The starting design is a 76-residue helical minibinder that sits with its second and third helices against the β-strands of its target, the copper chaperone PCu(A)C from Ignavibacteria. Nothing here has been measured: every structure and every effect on binding is a computed prediction.

Target sequence: MKKLILVLFTAGLVFSQTANKTQLSINDPWIRPAAQGANSAFFFQLENKGDKADTLIAVKFAHSEVVELHETFKKENDMMGMRAVKFVAVPAKGTVVFKPRDLHIMLIGLTKDVKIGDSYELKLVFKKAGEIKTKTVVRDMPKMK

Starting design: GVEEEYEEILEEVEEHSPKIAKLLKKARKEIEKYKGTPEVKKVKNKFNAIAEVMKSFGDVELEKKLVKLGEKLAKQ

Computed backbone of the complex, before any changes:
């Protein structure tokens, strides 16, 4: 009786911690190629399979001067604008897409060439889940229309 | 002059992004350091990188100002 209760309690704690971290998935991550000194961008799909919302508060990349979260927004007369944002909400059971002409991570002032075929580690920093690393390939946008 | 032009541009950039304004300050110092060397081109490219972001924010006039400022500073 008491041994069974202890096992259930321990299993519950492990499941809760694992579920919080493994419930955030960074799918199809990629970086646009660009020369040293230019700007690039990082794109991905961010899936939250968990029951609790989280917030993306930063992205870290070793090879740019500045990393910013940017969003596209509709201006007056149906024109599109872009601006920096401090965070991006990730709803429970939701998906947030970072793609060209939408939400994206701007990599400003590259400190080295970023070439097709290269791979880099980027770190996404979440308010609740902490840092999650992702191995990210450099490629062009898919030629799908 | 040029320094007054830089200070006005810096203030406009800071209204868009304090992080990018910090990069512009760094680039301003670096272009003086590398003046007359091949490396000055890399610093001019930082001005162009910042200008591209300002253009993406819709501030085309600030984009033009930044490109011209980088060219002026690199030639001195």
């Amino acid at each position: 009786m008491k041994k069974l209760i202890l096992v259930l309690f321990t299993a519950g704690l492990v499941f809760s911690q694992t579920a919080n971290k493994t419930q955030l998935s960074i799918n199809d991550p990629w970086i646009r190629p660009a020369a040293q000194g230019a700007n690039s961008a990082f794109f991905f799909q961010l899936e939250n399979k968990g029951d609790k919302a989280d917030t993306l508060i930063a992205v870290k990349f070793a090879h740019s001067e500045v990393v910013e979260l940017h969003e596209t927004f509709k201006k007056e007369n149906d024109m599109m604008g872009m601006r920096a944002v401090k965070f991006v909400a990730v709803p429970a059971k939701g998906t947030v897409v970072f793609k060209p002409r939408d939400l994206h991570i701007m990599l400003i002032g590259l400190t080295k060439d970023v070439k097709i075929g290269d791979s880099y580690e980027l770190k996404l920093v979440f308010k609740k889940a902490g840092e999650i690393k992702t191995k990210t390939v450099v490629r062009d946008m898919p030629k799908m229309k | 002059g040029v320094e007054e032009e830089y200070e006005e541009i810096l203030e406009e950039v800071e209204e868009h992004s304090p992080k990018i304004a910090k990069l512009l300050k760094k680039a301003r110092k670096e272009i003086e350091k590398y003046k007359g060397t091949p490396e000055v081109k890399k610093v001019k490219n930082k001005f162009n990188a910042i200008a591209e972001v300002m253009k993406s924010f819709g501030d085309v006039e600030l984009e033009k100002k930044l490109v011209k400022l980088g060219e002026k500073l690199a030639k001195q």

On helix 2, the binder's Ile20 rests against target Glu68 and Ile108, and its Leu23 against target Glu65 and Val66. Binder Lys19 lies along target Val66 and hydrogen-bonds to the backbone of neighbouring Val67. The target's two glutamates also have polar partners: Glu68 takes a hydrogen bond from binder Ser17, in the loop before helix 2, and Glu65 forms salt bridges with binder Lys26 and Lys46.

On helix 3, binder Glu52 and the backbone of Ala49 hydrogen-bond to target Asn39. Binder Val53 meets target Ile108, binder Ser56 meets target Met82, and binder Phe57 lies across target His70, Met82 and Arg83. Each trial mutates the best design so far, the parent, which is replaced only when a variant is predicted to bind better.

## Trial 1: L23I and E52Q

The binder bearing L23I and E52Q is predicted to stick to the target far worse than the parent. Both residues keep their partners, Ile23 with target Glu65 and Val66, and Gln52 with target Asn39. Elsewhere, the binder gains contacts at target Gln36 and Gly37, while its Ser17 loses target Glu68 and its Phe57 loses target His70 and Met82. That suggests a shifted pose, though either mutation could be responsible.

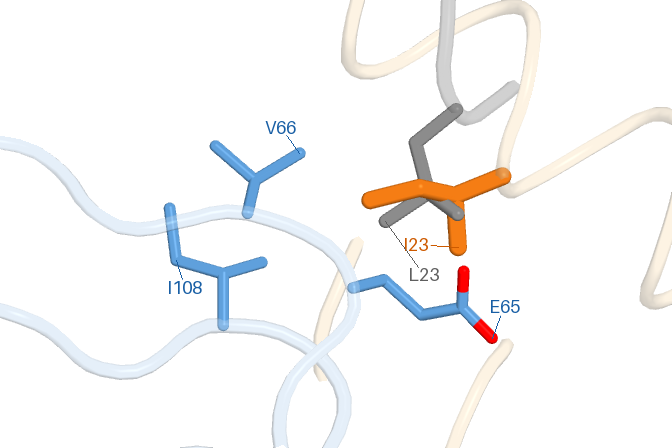
L23I beside target Glu65, Val66 and Ile108, with the old side chain in gray, the new one in orange and target residues in blue. Here and below, any dashes link polar atoms that lie close in one sampled model; some don't hold up in repeat predictions, and the text doesn't count them.

## Trial 2: E52Q, V53L and F57Y

Setting E52Q, V53L and F57Y against the parent, the predicted advantage in binding goes to the parent. Gln52 still bonds to target Asn39, and Leu53 still meets target Ile108. Tyr57, however, trades the ring's packing against target His70, Met82 and Arg83 for a hydrogen bond to target Glu68, which binder Ser17 lets go. Binder Glu30 also approaches target Glu65, so both lost packing and charge repulsion may contribute.

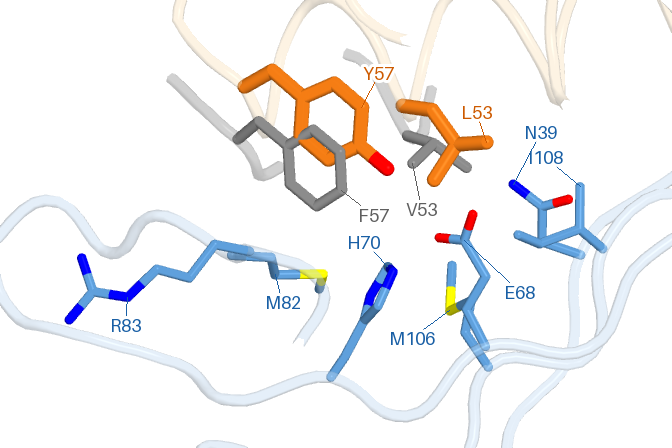
F57Y and V53L among target residues including Glu68, His70, Met82, Arg83 and Ile108.

## Trial 3: S17A, L23Q and E52L

With S17A, L23Q and E52L, the binder is expected to engage the target far less tightly than the parent does. It finds no reliable placement, so only the old contacts offer clues. Alanine cannot make serine's hydrogen bond to target Glu68, leucine has no polar group for target Asn39, and glutamine puts an amide beside the target's hydrophobic Val66.

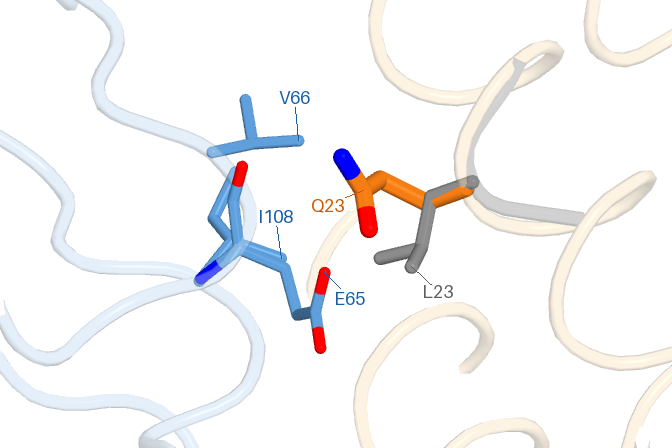
L23Q laid onto the parent's pose, with target Glu65, Val66 and Ile108.

## Trial 4: E52D

Built from the parent, the E52D variant is the stronger predicted binder and becomes the new parent. Aspartate keeps the charge on helix 3 but is one methylene shorter, and the hydrogen bond to target Asn39 fades to a glancing contact. The contacts do not explain the gain, though they suggest that this bond is dispensable.

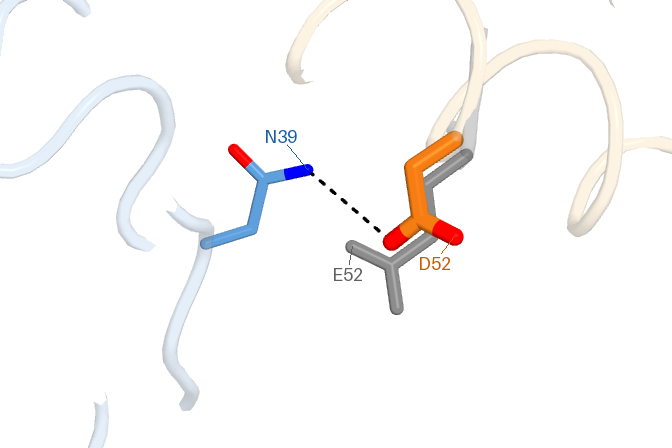
E52D next to target Asn39.

## Trial 5: K42R

The binder bearing K42R is predicted to perform much like the parent. Lys42, on helix 3, only grazes target Gln36, whereas arginine hydrogen-bonds to it, and a backbone hydrogen bond appears between binder Ser56 and target Met82. Perhaps these bonds do little more than replace bonds to water. Lys42 stays.

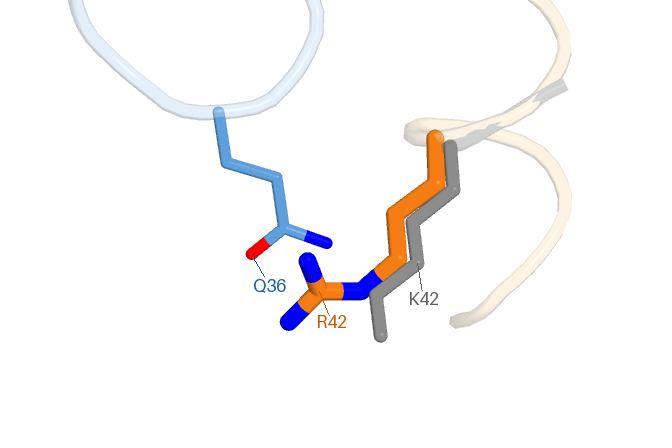
K42R next to target Gln36.

## Trial 6: A49E

With A49E alone, the binder is computed to stick far worse than the parent. Ala49 brings the backbone of helix 3 within hydrogen-bonding distance of target Asn39, while the variant has no dependable bound arrangement. So close an approach probably leaves little room for a long, charged side chain.

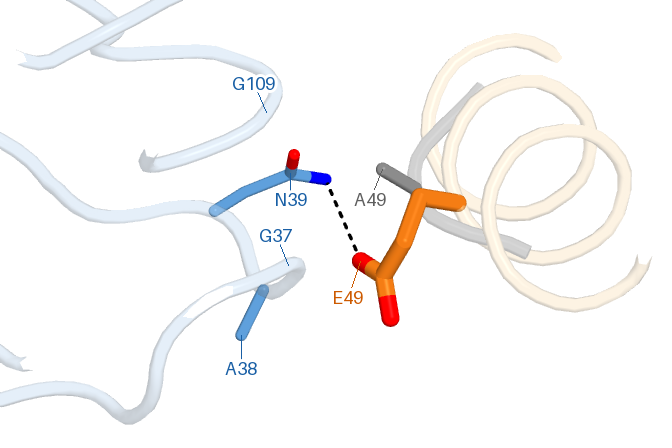
A49E with target Gly37, Ala38, Asn39 and Gly109.

## Trial 7: I20L and N45R

Between the I20L, N45R variant and the parent, predicted binding favors the variant, and both mutations carry forward. Leu20 keeps target Ile108 and exchanges target Glu68 for Val66, plausibly a better partner for a hydrocarbon side chain. On helix 3, Arg45 lies against target Gly37, which asparagine hardly reaches. Either change could supply the gain.

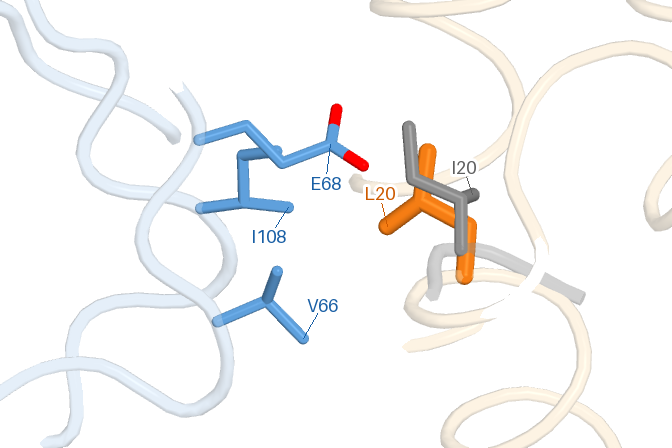
I20L with target Val66, Glu68 and Ile108.

## Trial 8: L20G, K46A and D52E

The binder bearing L20G, K46A and D52E is modelled as engaging the target far less tightly than the parent, and its position is uncertain. Glycine removes the side chain that spans target Val66 and Ile108, and may loosen helix 2. Ala46 cannot form a salt bridge with target Glu65, and D52E reverses an earlier improvement. All three could hurt.

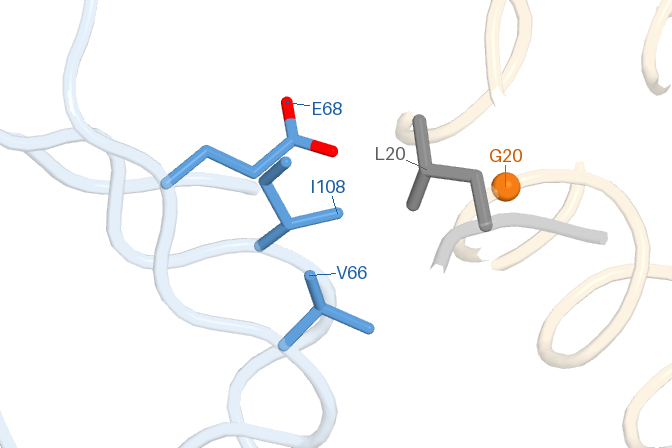
L20G with target Val66, Glu68 and Ile108.

## Trial 9: P18E, R45A and S56M

Adding P18E, R45A and S56M to the parent gives a stronger predicted binder, which takes over as parent. Met56 keeps serine's contact with target Met82 and extends to target Met106, a good match for a flexible, nonpolar side chain. Ala45 largely gives up target Gly37, and position 18, on helix 2, has no consistent target contact before or after. The added packing is an attractive explanation, but S56M is not tested alone.

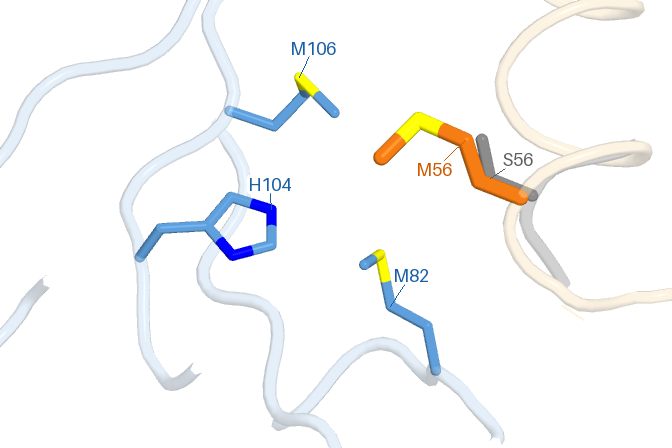
S56M with target Met82, His104 and Met106.

## Trial 10: E18A, L20Q and A49M

The binder with E18A, L20Q and A49M is predicted to underperform the parent by a wide margin, and it yields no trustworthy complex. Glu18 has no regular target partner to lose, so suspicion falls on the other two. Gln20 brings a polar group to target Val66 and Ile108, and Met49 adds bulk where the binder's backbone approaches target Asn39.

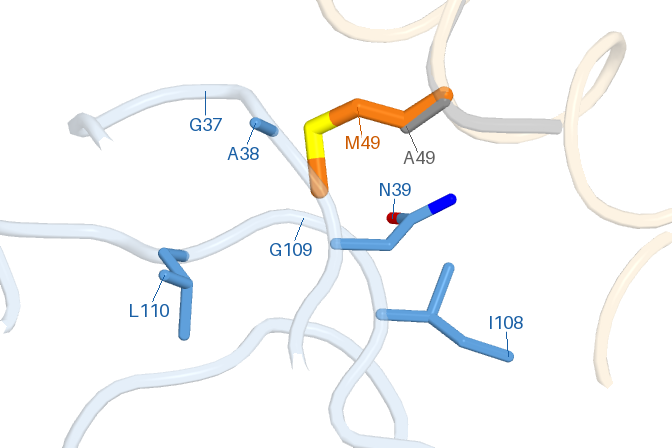
A49M laid onto the parent's pose, with target Gly37 to Asn39 and Ile108 to Leu110.

## Trial 11: A45L and F57Y

Carrying A45L and F57Y, the binder is expected to stick worse than the parent. Leu45 settles against target Gly37, and binder Leu20 picks up target Glu68. Tyr57 hydrogen-bonds to target Glu68 and His70 and keeps most of the ring's packing, but loses target Ala84. Both tyrosine variants fare worse, so the hydroxyl may cost more to accommodate than it returns, although neither trial isolates it.

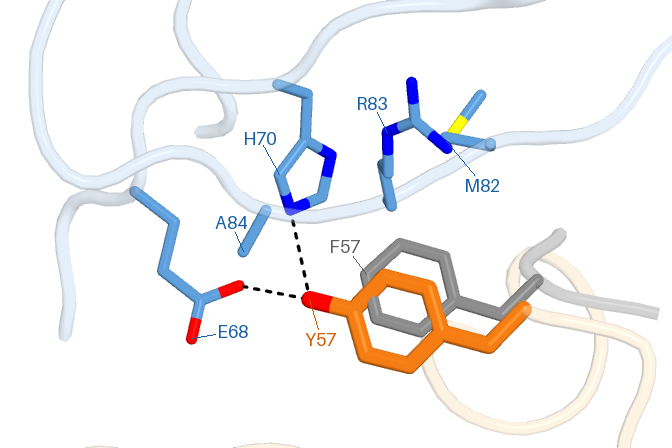
F57Y with target Glu68, His70, Met82, Arg83 and Ala84.

## Trial 12: E18L and L23I

For E18L and L23I versus the parent, computed binding gives the parent a large advantage. Position 18 still makes no lasting contact, and Ile23 retains target Glu65 and Val66, so the contacts offer no explanation. L23I also accompanies the large loss in trial 1, and β-branched isoleucine may suit this helical site less well than leucine.

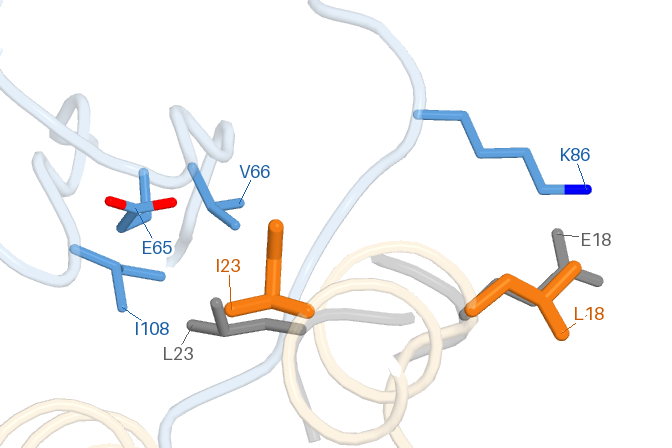
L23I and E18L with target Glu65, Val66, Lys86 and Ile108.

## Trial 13: L20V, A45S and F57W

The binder bearing L20V, A45S and F57W is predicted to engage the target much less tightly than the parent. The shorter Val20 loses target Val66 and only brushes Glu68 and Ile108. Trp57 retains just Met82 among phenylalanine's target partners, and Ser45, like alanine, scarcely meets target Gly37. The lost packing probably outweighs a new backbone hydrogen bond between binder Met56 and target Met82.

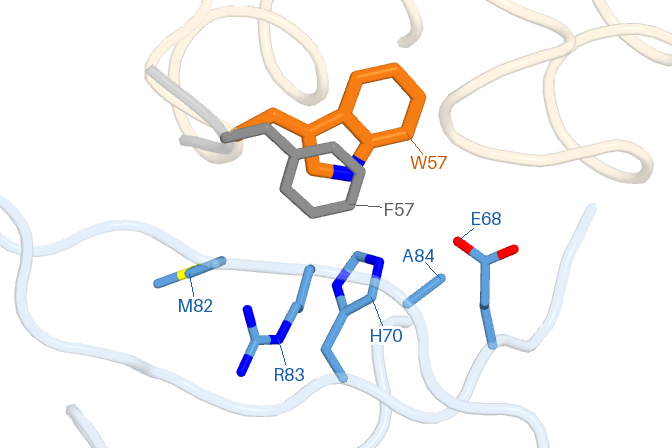
F57W with target Glu68, His70, Met82, Arg83 and Ala84.

## Trial 14: K19S

Made from the parent, the K19S variant is predicted to bind neither appreciably more strongly nor more weakly. Serine gives up lysine's packing against target Val66 and its bond to the backbone of target Val67, and merely skims Val66 and Glu68. Those lysine contacts apparently add little, but with no gain from the change, Lys19 stays.

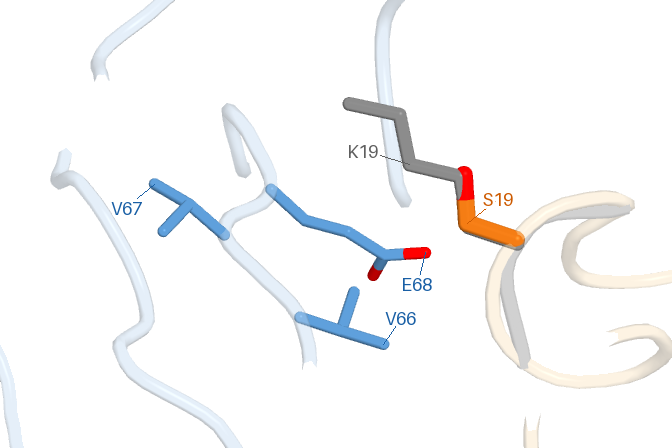
K19S with target Val66, Val67 and Glu68.

## Trial 15: K19E, K26S and K42A

With K19E, K26S and K42A, the binder falls far short of the parent in the prediction and cannot be placed with confidence. Ser26 cannot keep the salt bridge to target Glu65, and Glu19 brings negative charge toward target Glu68, while Lys42 has only a faint contact with target Gln36 to lose. Since serine is tolerated at 19, a poorer charge match to this acidic strand is a likelier cause than the loss of Lys19's own contacts.

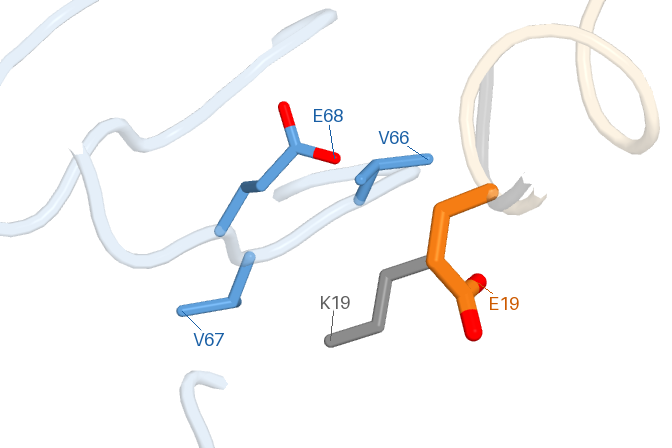
K19E laid onto the parent's pose, with target Val66, Val67 and Glu68.

## Trial 16: S17H

The binder bearing S17H is modelled as sticking far worse than the parent. The loop's hydrogen bond to target Glu68 disappears, and histidine finds no stable contact in its place. A new bond from binder Asp52 to target Asn39 does not compensate. Serine's small hydroxyl seems to reach the carboxylate in a way that the bulkier ring cannot.

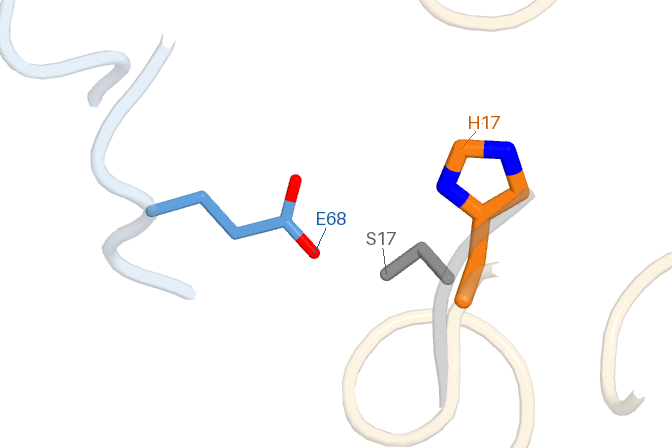
S17H next to target Glu68.

## Trial 17: K19M, K42H and V53H

Comparing K19M, K42H and V53H with the parent, predicted binding strongly favors the parent, and the variant has no credible docked position. Binder positions 19 and 42, near target Val66 and Gln36 respectively, have each tolerated a single mutation. That points tentatively to His53, a larger, polar ring where valine fits against target Ile108.

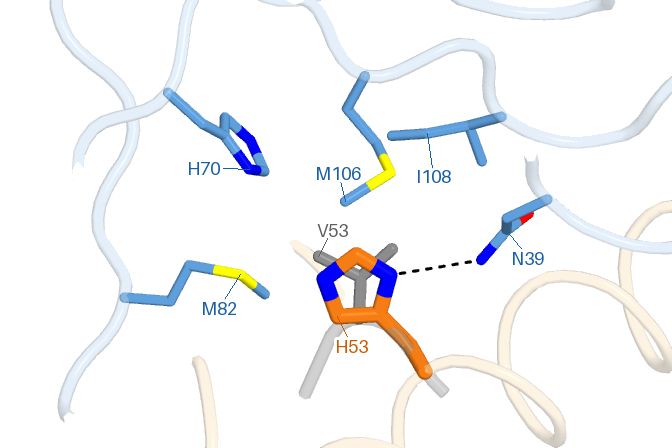
V53H with target Asn39, His70, Met82, Met106 and Ile108.

## Trial 18: K19N, L20Q and V53L

With K19N, L20Q and V53L, the binder is expected to hold the target far less tightly than the parent, and the complex is too uncertain to read contacts from. As in trial 10, Gln20 may be too polar for target Val66 and Ile108. Leu53 also changes the shape presented to target Ile108, and Asn19 shortens the reach toward target Val67, so the cause remains open.

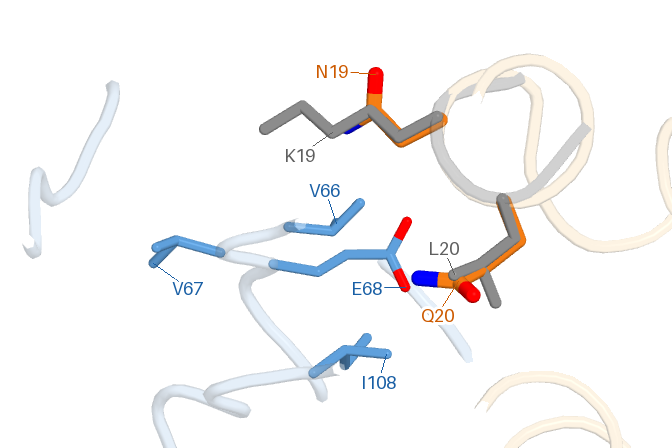
K19N and L20Q laid onto the parent's pose, with target Val66, Val67, Glu68 and Ile108.

## The resulting design

The best design is the trial 9 variant, which differs from the start by P18E, I20L, N45A, E52D and S56M. It is predicted to bind far better than the starting design, with a confidently modelled interface.

Final design: GVEEEYEEILEEVEEHSEKLAKLLKKARKEIEKYKGTPEVKKVKAKFNAIADVMKMFGDVELEKKLVKLGEKLAKQ

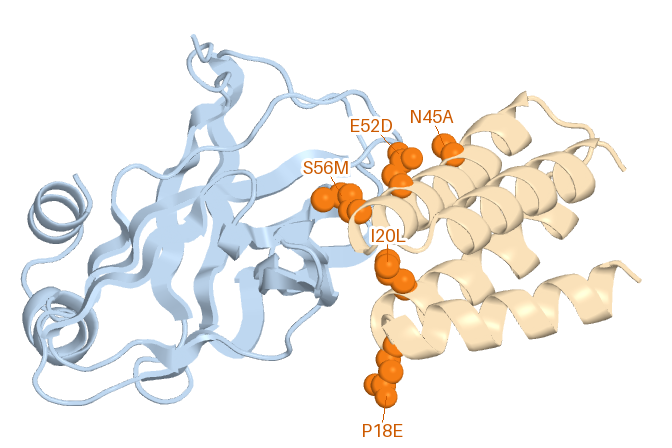
The whole final complex, with the target in pale blue, the binder in pale orange and the side chains that differ from the start as orange spheres.

## What this target wants

The predictions favor a closely fitted nonpolar face on the binder: Leu20 against target Val66 and Ile108, Leu23 against target Glu65 and Val66, Val53 on target Ile108, Met56 across target Met82 and Met106, and Phe57 over target His70 and Met82 to Ala84. Around that face, they favor a small hydrogen-bond donor at binder position 17 for target Glu68, lysines at 26 and 46 for target Glu65, alanine at 49 beside target Asn39, and aspartate over glutamate at 52. The evidence is most direct at 17, 49 and 52, where single mutations change the outcome; the rest is inferred from combinations.

The binder tolerates serine at 19 and arginine at 42, but extra hydrogen bonds do not reliably improve predicted binding. The predictions argue against histidine at 17 and long side chains at 49 and, less directly, against small or polar residues at 20, isoleucine or glutamine at 23, larger residues at 53, tyrosine or tryptophan at 57, and a more negative surface facing the target's Glu65 and Glu68.